User: Which surface does this 67-residue minibinder cover on its target, an Activator of Hsp90 ATPase 1 family protein from the Terrabacteria group?

Target: MNKATVIARPSEQNIIIERVFDAPRDKVFAAMTQKDKIEQWWIGPGYDVHVERLDVRDGGSWKFVQRNKEGHEFSFHGVFHYISPECIIQTTEFDGLPESGHVGLEKMELFDLGNGKTKLISTGTFMSVADRDGMLQSGMEEGMQQTYARLDEVLQEMK

Starting binder: SEEELEKVLFQFPSYPFHIFVGIFPVFLKKYRKDKKNGKVSGEQEEKYKQFKEIMSIIAKDYLDSLQ

A model of the two together, with the target as the first chain:
């Protein structure tokens, strides 16, 4: 089971995540950009995920809605600022916040390692060092590892 | 409690959600300050109640998924 490496240096506003996937780059890219794949790995157990909007191009928008068995919903939306098989730059906003405009910026770079393997380098940027440090102190790494483990399962079934 | 809620939310297994979970205590601190200063309208009060309710539901769903 592959594990992600989290890199965060003092006084910086970013978190860098590196992870190797046992899948070719085109499959990793497809799993990150196709509705039926996203609906399988995006959120944790207990939710039915619906891709409401997914326009995979520079300037295209996306929206994913999660609903539990009792019908409670929450959603995320964002904009793709750059899309290629090697690099996705996007914004993300959680729609449950009491005010708008709290947007995350993420650059996901996919490197072909050969032999059916891909390296992801994801750079997430926060509005302040304090916000970044709060995220690190939240224990986010365990949740992130579980998210990528679900993506591994999706990639394995695409083979 | 809000501290227990925060702890559970910080373990939520969703990469996109990680971007926002760190600001949860910032929003609660801002709300408490605004309420003390009389700057919270009825509409804002309702939005913060809904925000806390959604976050409580997410935390409970996650805890249930571990059993």
């Amino acid at each position: 089971m592959n594990k992600a490496t989290v890199i965060a240096r003092p006084s910086e506003q970013n978190i860098i995540i590196e992870r190797v996937f046992d899948a070719p780059r085109d499959k990793v890219f497809a799993a990150m950009t196709q509705k039926d794949k996203i609906e399988q790995w995006w959120i944790g157990p207990g939710y039915d995920v619906h891709v409401e909007r997914l326009d995979v191009r520079d300037g295209g928008s996306w929206k994913f809605v999660q609903r539990n068995k009792e019908g409670h919903e929450f959603s995320f939306h964002g904009v793709f600022h750059y899309i290629s098989p090697e690099c996705i730059i996007q914004t993300t906003e959680f729609d449950g916040l009491p005010e708008s405009g709290h947007v995350g910026l993420e650059k996901m770079e996919l490197f072909d390692l050969g032999n059916g393997k891909t390296k992801l380098i994801s750079t997430g940027t926060f509005m302040s060092v304090a916000d970044r440090d709060g995220m690190l102190q939240s224990g986010m790494e365990e949740g992130m590892q579980q998210t990528y483990a679900r993506l591994d399962e999706v990639l394995q079934e695409m083979k | 409690s809000e501290e227990e809620l925060e702890k559970v939310l910080f373990q939520f297994p969703s990469y996109p959600f990680h971007i926002f979970v760190g600001i949860f205590p910032v929003f609660l601190k801002k709300y408490r300050k605004d309420k003390k200063n009389g700057k919270v309208s009825g509409e804002q009060e309702e939005k913060y109640k809904q925000f806390k309710e959604i976050m409580s539901i997410i935390a409970k769903d996650y805890l249930d998924s571990l059993q």

Advisor: It covers a largely hydrophobic patch, including the target's strand residues Phe74, Phe76 and Phe94, loops around Trp42 and Leu97, and a mostly helical stretch from Asp131 to Arg150. All structures and outcomes here are computed predictions, untested by experiment.

User: Does P16Q/P25L make this a weaker binder?

Advisor: In binder helix 2, Pro16 touches target Trp42 and Phe76, while Pro25 has no steady partner. No, predicted binding is far stronger, and this mutant becomes the parent for subsequent swaps. Gln16 keeps those contacts and hydrogen-bonds to the Trp42 backbone, while Leu25 reaches target Gln137 and Ser138. Removing prolines may also steady the helix, but neither swap can take sole credit.

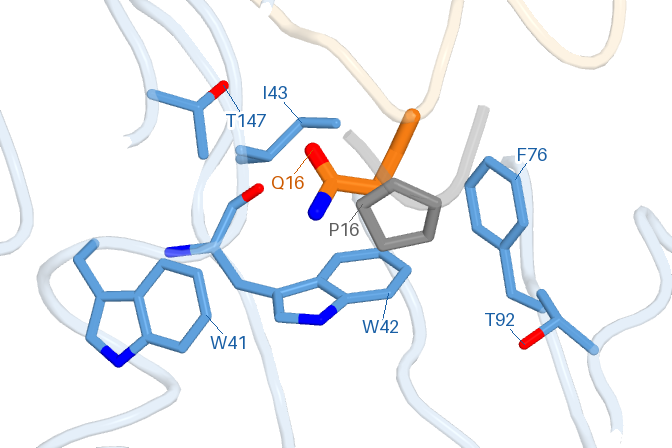
P16Q, old side chain gray and new orange, with target residues including Trp42 and Phe76 in blue. Here and below, any dashes link polar atoms that lie close in one sampled model; a bond that most other predictions lack is treated as absent in the text.

User: Thinking about F10T. Worth it?

Advisor: Phe10, in binder helix 1, rests on target Ser138. No change in binding is expected, so the parent stays. Threonine keeps the contact, suggesting the ring is dispensable.

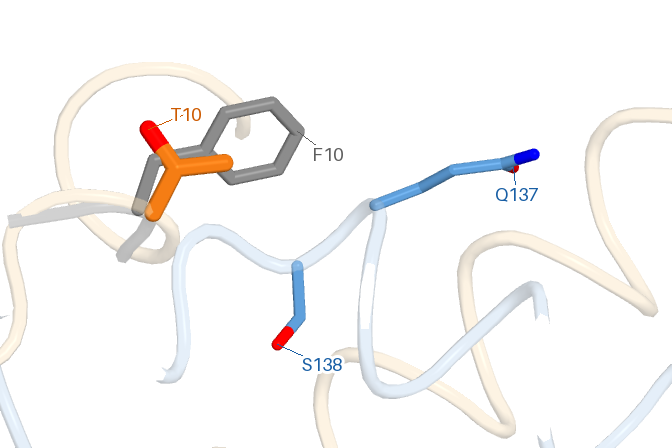
F10T beside target Gln137 and Ser138.

User: Predict the consequence of Q16M for target engagement.

Advisor: Binder Gln16 touches target Phe76 and bonds to the Trp42 backbone. Engagement is probably weaker. Methionine packs against both residues, but its side chain cannot donate that hydrogen bond, a likely cost.

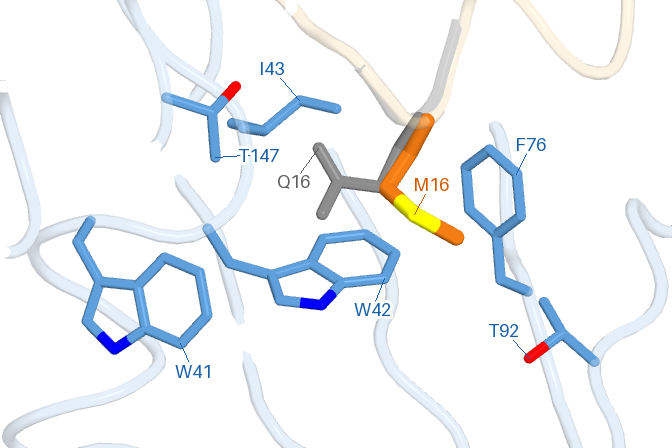
Q16M with target Trp42, Phe76 and Thr147.

User: Report the expected outcome of F20P relative to the parent.

Advisor: Phe20, in binder helix 2, lies against target Phe94 and Leu97. Binding is likely improved, and this becomes the parent. Proline keeps both contacts, and binder Phe51 and Ile54 now reach Leu97 too. The smaller residue may let helix 3 settle closer.

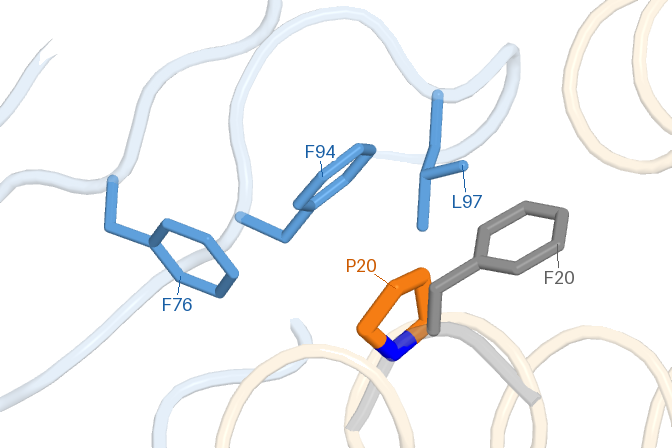
F20P with target Phe76, Phe94 and Leu97.

User: Does F17Y/F27I weaken binding?

Advisor: In binder helix 2, Phe17 nestles among target Ile43, Tyr47, Phe74, Phe76 and Phe94, while Phe27 grazes target Glu99. Yes, predicted binding is far weaker. Tyr17 retains only Tyr47, and Ile27 meets target Pro98 and Glu99. A hydroxyl may suit that greasy pocket poorly, though the two swaps are not separated.

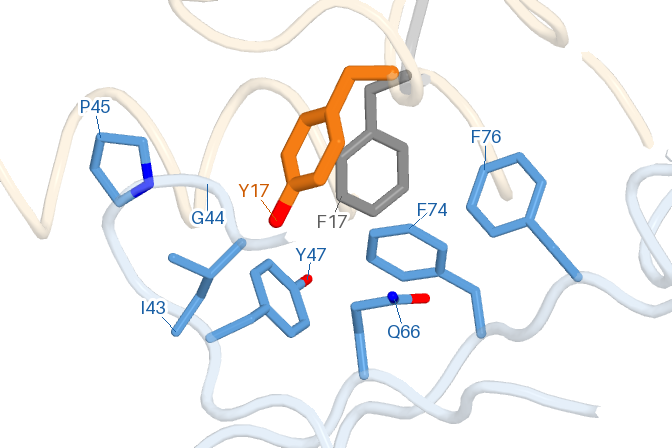
F17Y among target Ile43, Tyr47, Phe74 and Phe76.

User: Is H18T/V21L worth trying?

Advisor: His18, in binder helix 2, touches target Met135, Gly139 and Met140 and hydrogen-bonds twice to Ser138, which binder Val21 also contacts. Probably not; binding is predicted to fall sharply. Thr18 keeps the methionines and one bond to Ser138, and Leu21 stays on Ser138. Losing histidine's polar fit could explain it, but Leu21 may contribute.

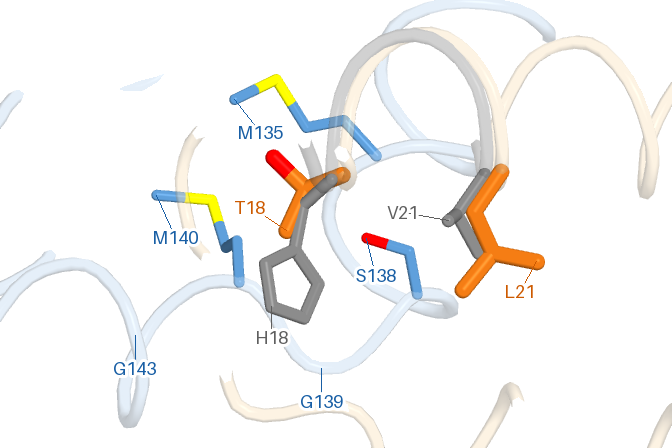
H18T/V21L with target Met135, Ser138 and Met140.

User: Predict what Q16F does to engagement.

Advisor: Binder Gln16 sits against target Trp42 and Phe76. Engagement is probably far weaker. Phe16 finds no stable contact and the binder shifts, pulling its Pro13 off target Pro45 and Gln146. The ring seems too bulky for this site.

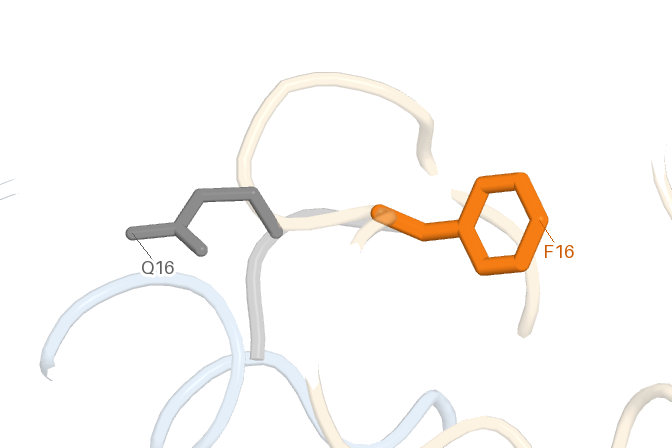
Q16F, with the old binder laid onto the new pose and no target residue close enough to draw.

User: How should L25Y compare with the parent?

Advisor: Binder Leu25 covers target Gln137 and Ser138. Binding is likely impaired. Tyrosine trades Ser138 for target Gly134, and binder Phe17 loses target Phe76. The larger ring may sit less comfortably against this target helix.

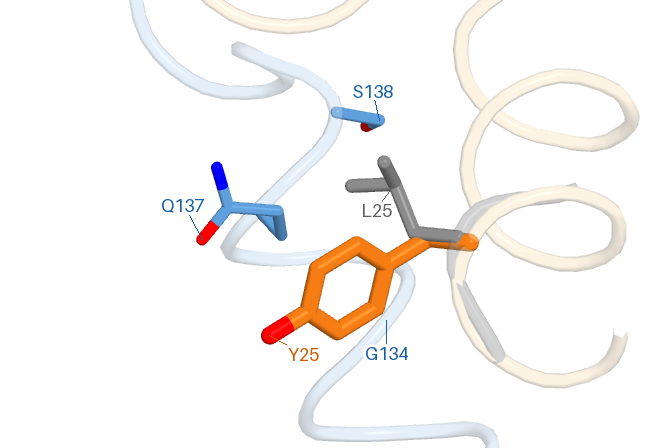
L25Y beside target Gly134, Gln137 and Ser138.

User: Does E6I make the binder weaker?

Advisor: Glu6, in binder helix 1, has no lasting target contact. No, predicted binding is stronger, making this the parent. Ile6 also stays off the target, although binder Phe10 gains target Gly139 and binder Tyr15 gains target Thr147. The effect appears indirect, and the contacts leave its cause unclear.

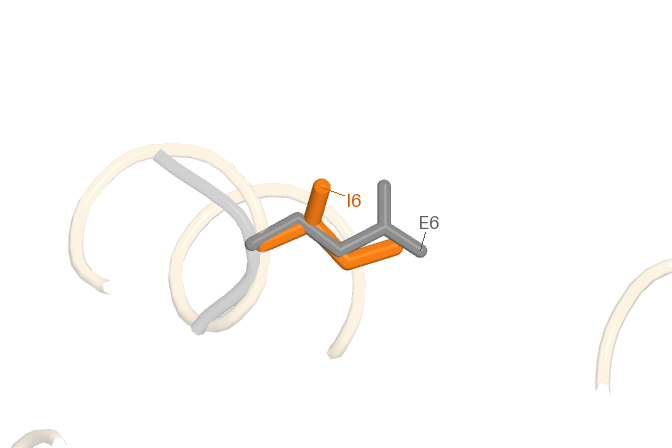
E6I, with no target residue close enough to draw.

User: Thinking about Y62F. Worth it?

Advisor: Tyr62, in binder helix 3, leans on target Pro45. Not for binding; no change is expected, and the parent stays. Phe62 loses that contact, which suggests it contributes little.

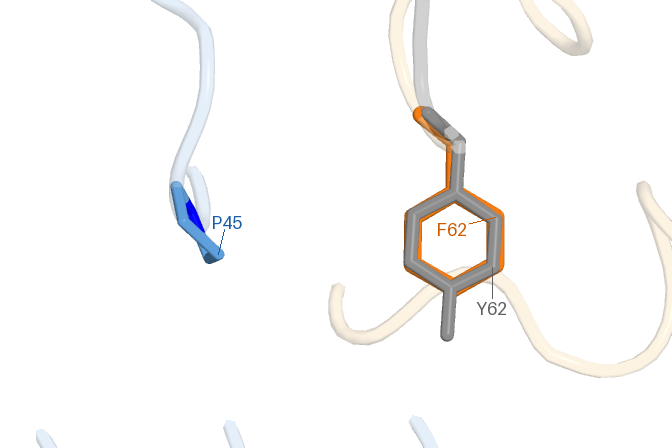
Y62F near target Pro45.

User: Predict the consequence of M55Y.

Advisor: Met55, in binder helix 3, just brushes target Leu97. Engagement is probably much weaker. Tyrosine packs against Leu97, but binder Ser14 loses its bond to target Ile43, and binder Tyr15 its packing on target Thr147. Added bulk may disturb the fit farther along the interface.

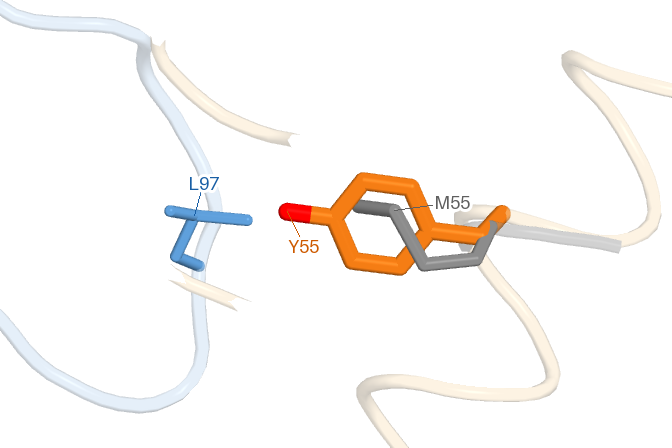
M55Y near target Leu97.

User: Report the expected outcome of V21W/V26A.

Advisor: These valines in binder helix 2 touch target Ser138 and Ala130, respectively. Binding is likely greatly impaired. The mutant cannot be placed reliably, so its contacts are unknown. Crowding by tryptophan and lost packing from alanine are both only guesses.

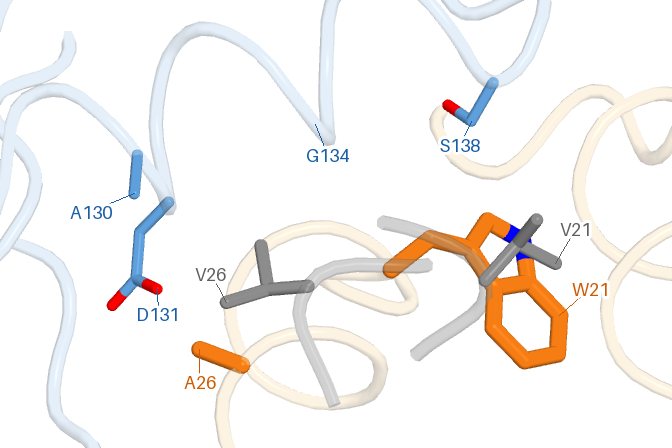
V21W/V26A with target Ala130, Asp131, Gly134 and Ser138.

User: Does H18W weaken binding?

Advisor: Binder His18 bonds to both the backbone and side chain of target Ser138. Yes, predicted binding is far weaker. Tryptophan contacts target Met135, Met140 and Met144, with just one bond to Ser138. Hydrophobic bulk apparently cannot replace histidine's compact, polar fit.

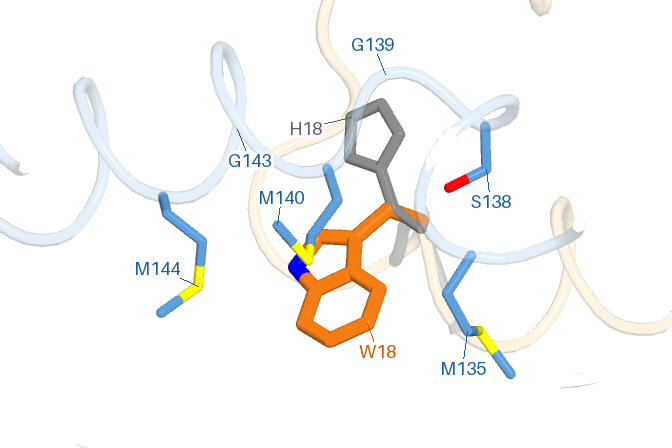
H18W with target Met135, Ser138, Met140 and Met144.

User: Would Q16L be worthwhile?

Advisor: Binder Gln16 offers its amide to the target's Trp42 backbone. Probably not; binding is predicted to fall. Like methionine, leucine touches target Trp42 and Phe76 without that bond, again suggesting that packing alone falls short here.

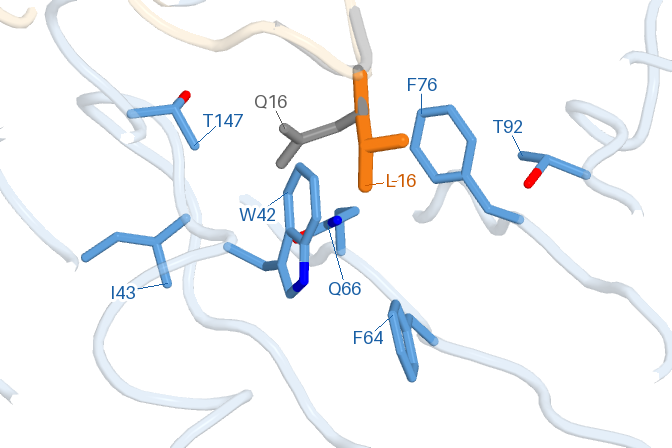
Q16L with target Trp42, Gln66 and Phe76.

User: Predict engagement for F10K/S14F.

Advisor: Binder Phe10 touches target Ser138 and Gly139, and Ser14, in the loop before binder helix 2, bonds to the target's Ile43 backbone. Engagement is probably unchanged, so the parent stays. Lys10 keeps Ser138, and Phe14 lies on target Ile43 and Gly44. New packing may offset the hydrogen bonds lost, including those to target Trp42 and Arg150.

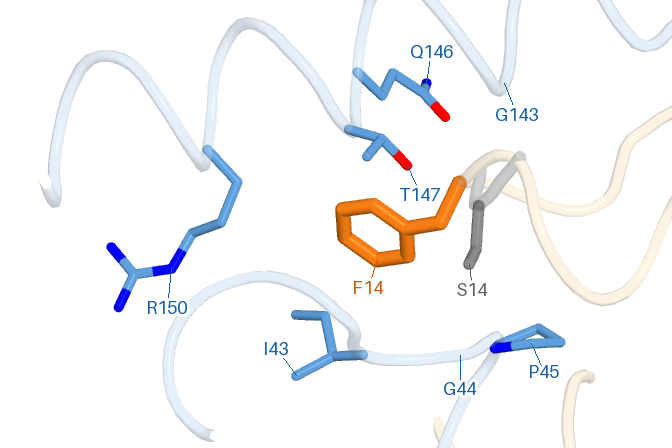
S14F with target Ile43, Gly44 and Pro45.

User: What is expected of V8I relative to the parent?

Advisor: Val8, in binder helix 1, has no regular target partner. Binding is likely comparable, and the swap is not kept. Isoleucine has no partner either, so its extra carbon probably adds nothing.

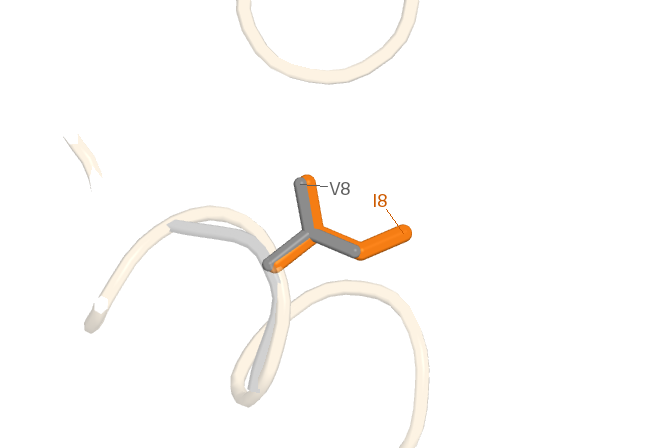
V8I, with no target residue near enough to show.

User: Does P20V/I54H make a weaker binder?

Advisor: Binder Pro20 touches target Phe94 and Leu97, and Ile54, in binder helix 3, shares Leu97. Yes, weaker binding is predicted. Val20 meets target Phe76 and Phe94, and His54 meets target Phe94 and Gly96. Both leave Leu97, a plausible cause, though neither swap can be singled out.

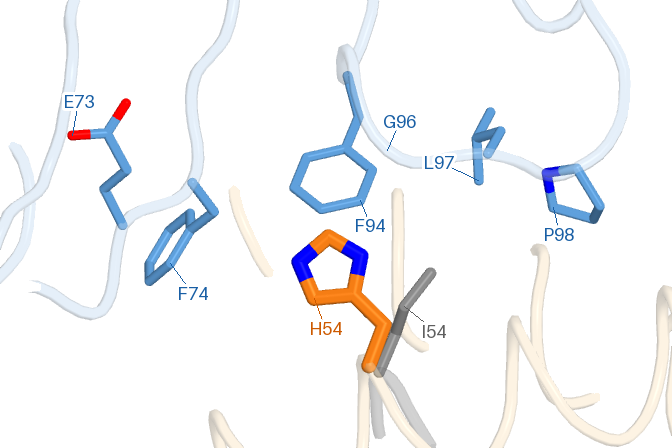
I54H with target Phe94, Gly96 and Leu97.

User: Thinking about F51R. Worth it?

Advisor: Phe51, in binder helix 3, spans target Leu97, Pro98 and Glu99. Probably not; binding is predicted to drop. Arginine forms a salt bridge with Glu99 but gives up the packing, which seems to matter more on this loop.

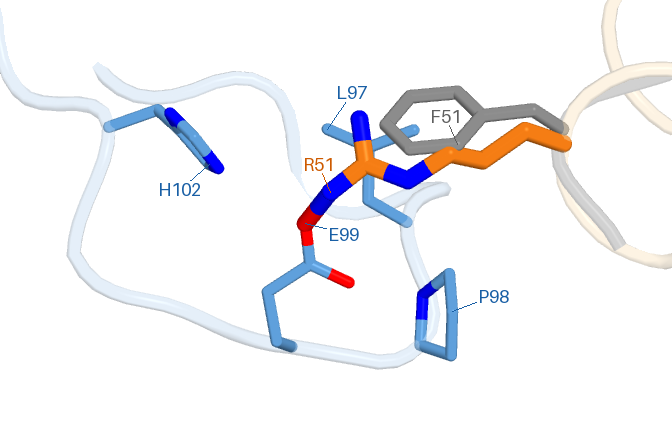
F51R with target Leu97, Pro98, Glu99 and His102.

User: Predict the consequence of S14Q.

Advisor: Binder Ser14 hydrogen-bonds to the target's Ile43 backbone. Engagement is probably weaker. Gln14 touches target Ile43 and Gly44 and bonds to the Trp42 backbone, while binder Gln16 loses its bond there and binder Pro13 its bond to target Arg150. The glutamines may compete, but F10K/S14F loses the same bonds at no predicted cost, so that explanation is incomplete.

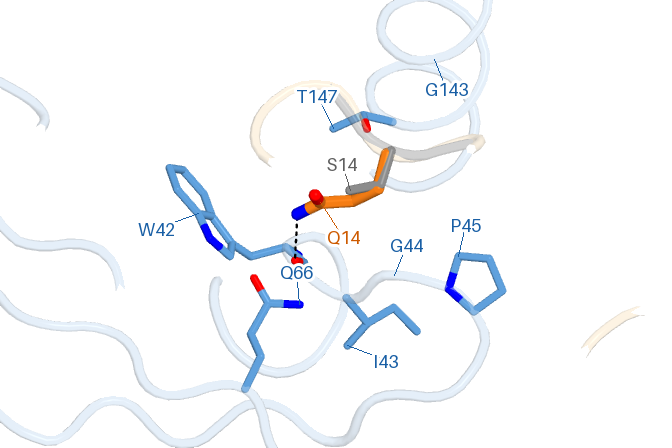
S14Q with target Trp42, Ile43 and Gly44.

User: Which design comes out best overall?

Advisor: The one carrying E6I/P16Q/F20P/P25L. It is predicted to bind far better than the start, and its interface is modelled with confidence.

Its sequence: SEEELIKVLFQFPSYQFHIPVGIFLVFLKKYRKDKKNGKVSGEQEEKYKQFKEIMSIIAKDYLDSLQ

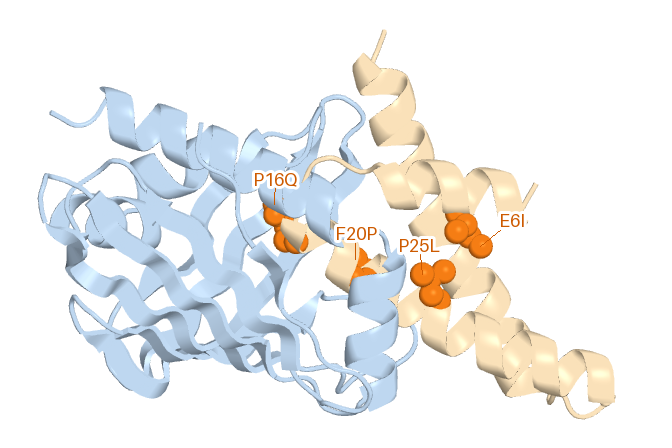
The whole complex, target pale blue and binder pale orange, with the E6I/P16Q/F20P/P25L side chains as orange spheres.

User: What does this target want from a binder?

Advisor: The predictions favor an interface centered on binder helix 2, combining hydrophobic packing with well-placed polar groups. They prefer glutamine at binder position 16 for the target's Trp42 backbone, and histidine at 18 for target Ser138. Around these, the binder's aromatic Tyr15 packs against target Met135, Met140 and Met144, and its Phe17 against target Tyr47 and Phe74.

On the target's Leu97 loop, they favor nonpolar cover from the binder's compact Pro20, with Phe51 and Ile54 alongside. Leucine suits binder position 25 better than tyrosine, and serine suits 14 better than glutamine. Away from the interface, isoleucine is preferred to glutamate at 6, while positions 8, 10 and 62 tolerate the swaps tried.

They disfavor hydrophobic replacements at binder position 16, larger aromatics at 18 or 55, and trading the ring at 51 for a salt bridge. The swaps at 17, 21, 26, 27 and 54 fare poorly but appear only in pairs, so those warnings are less certain.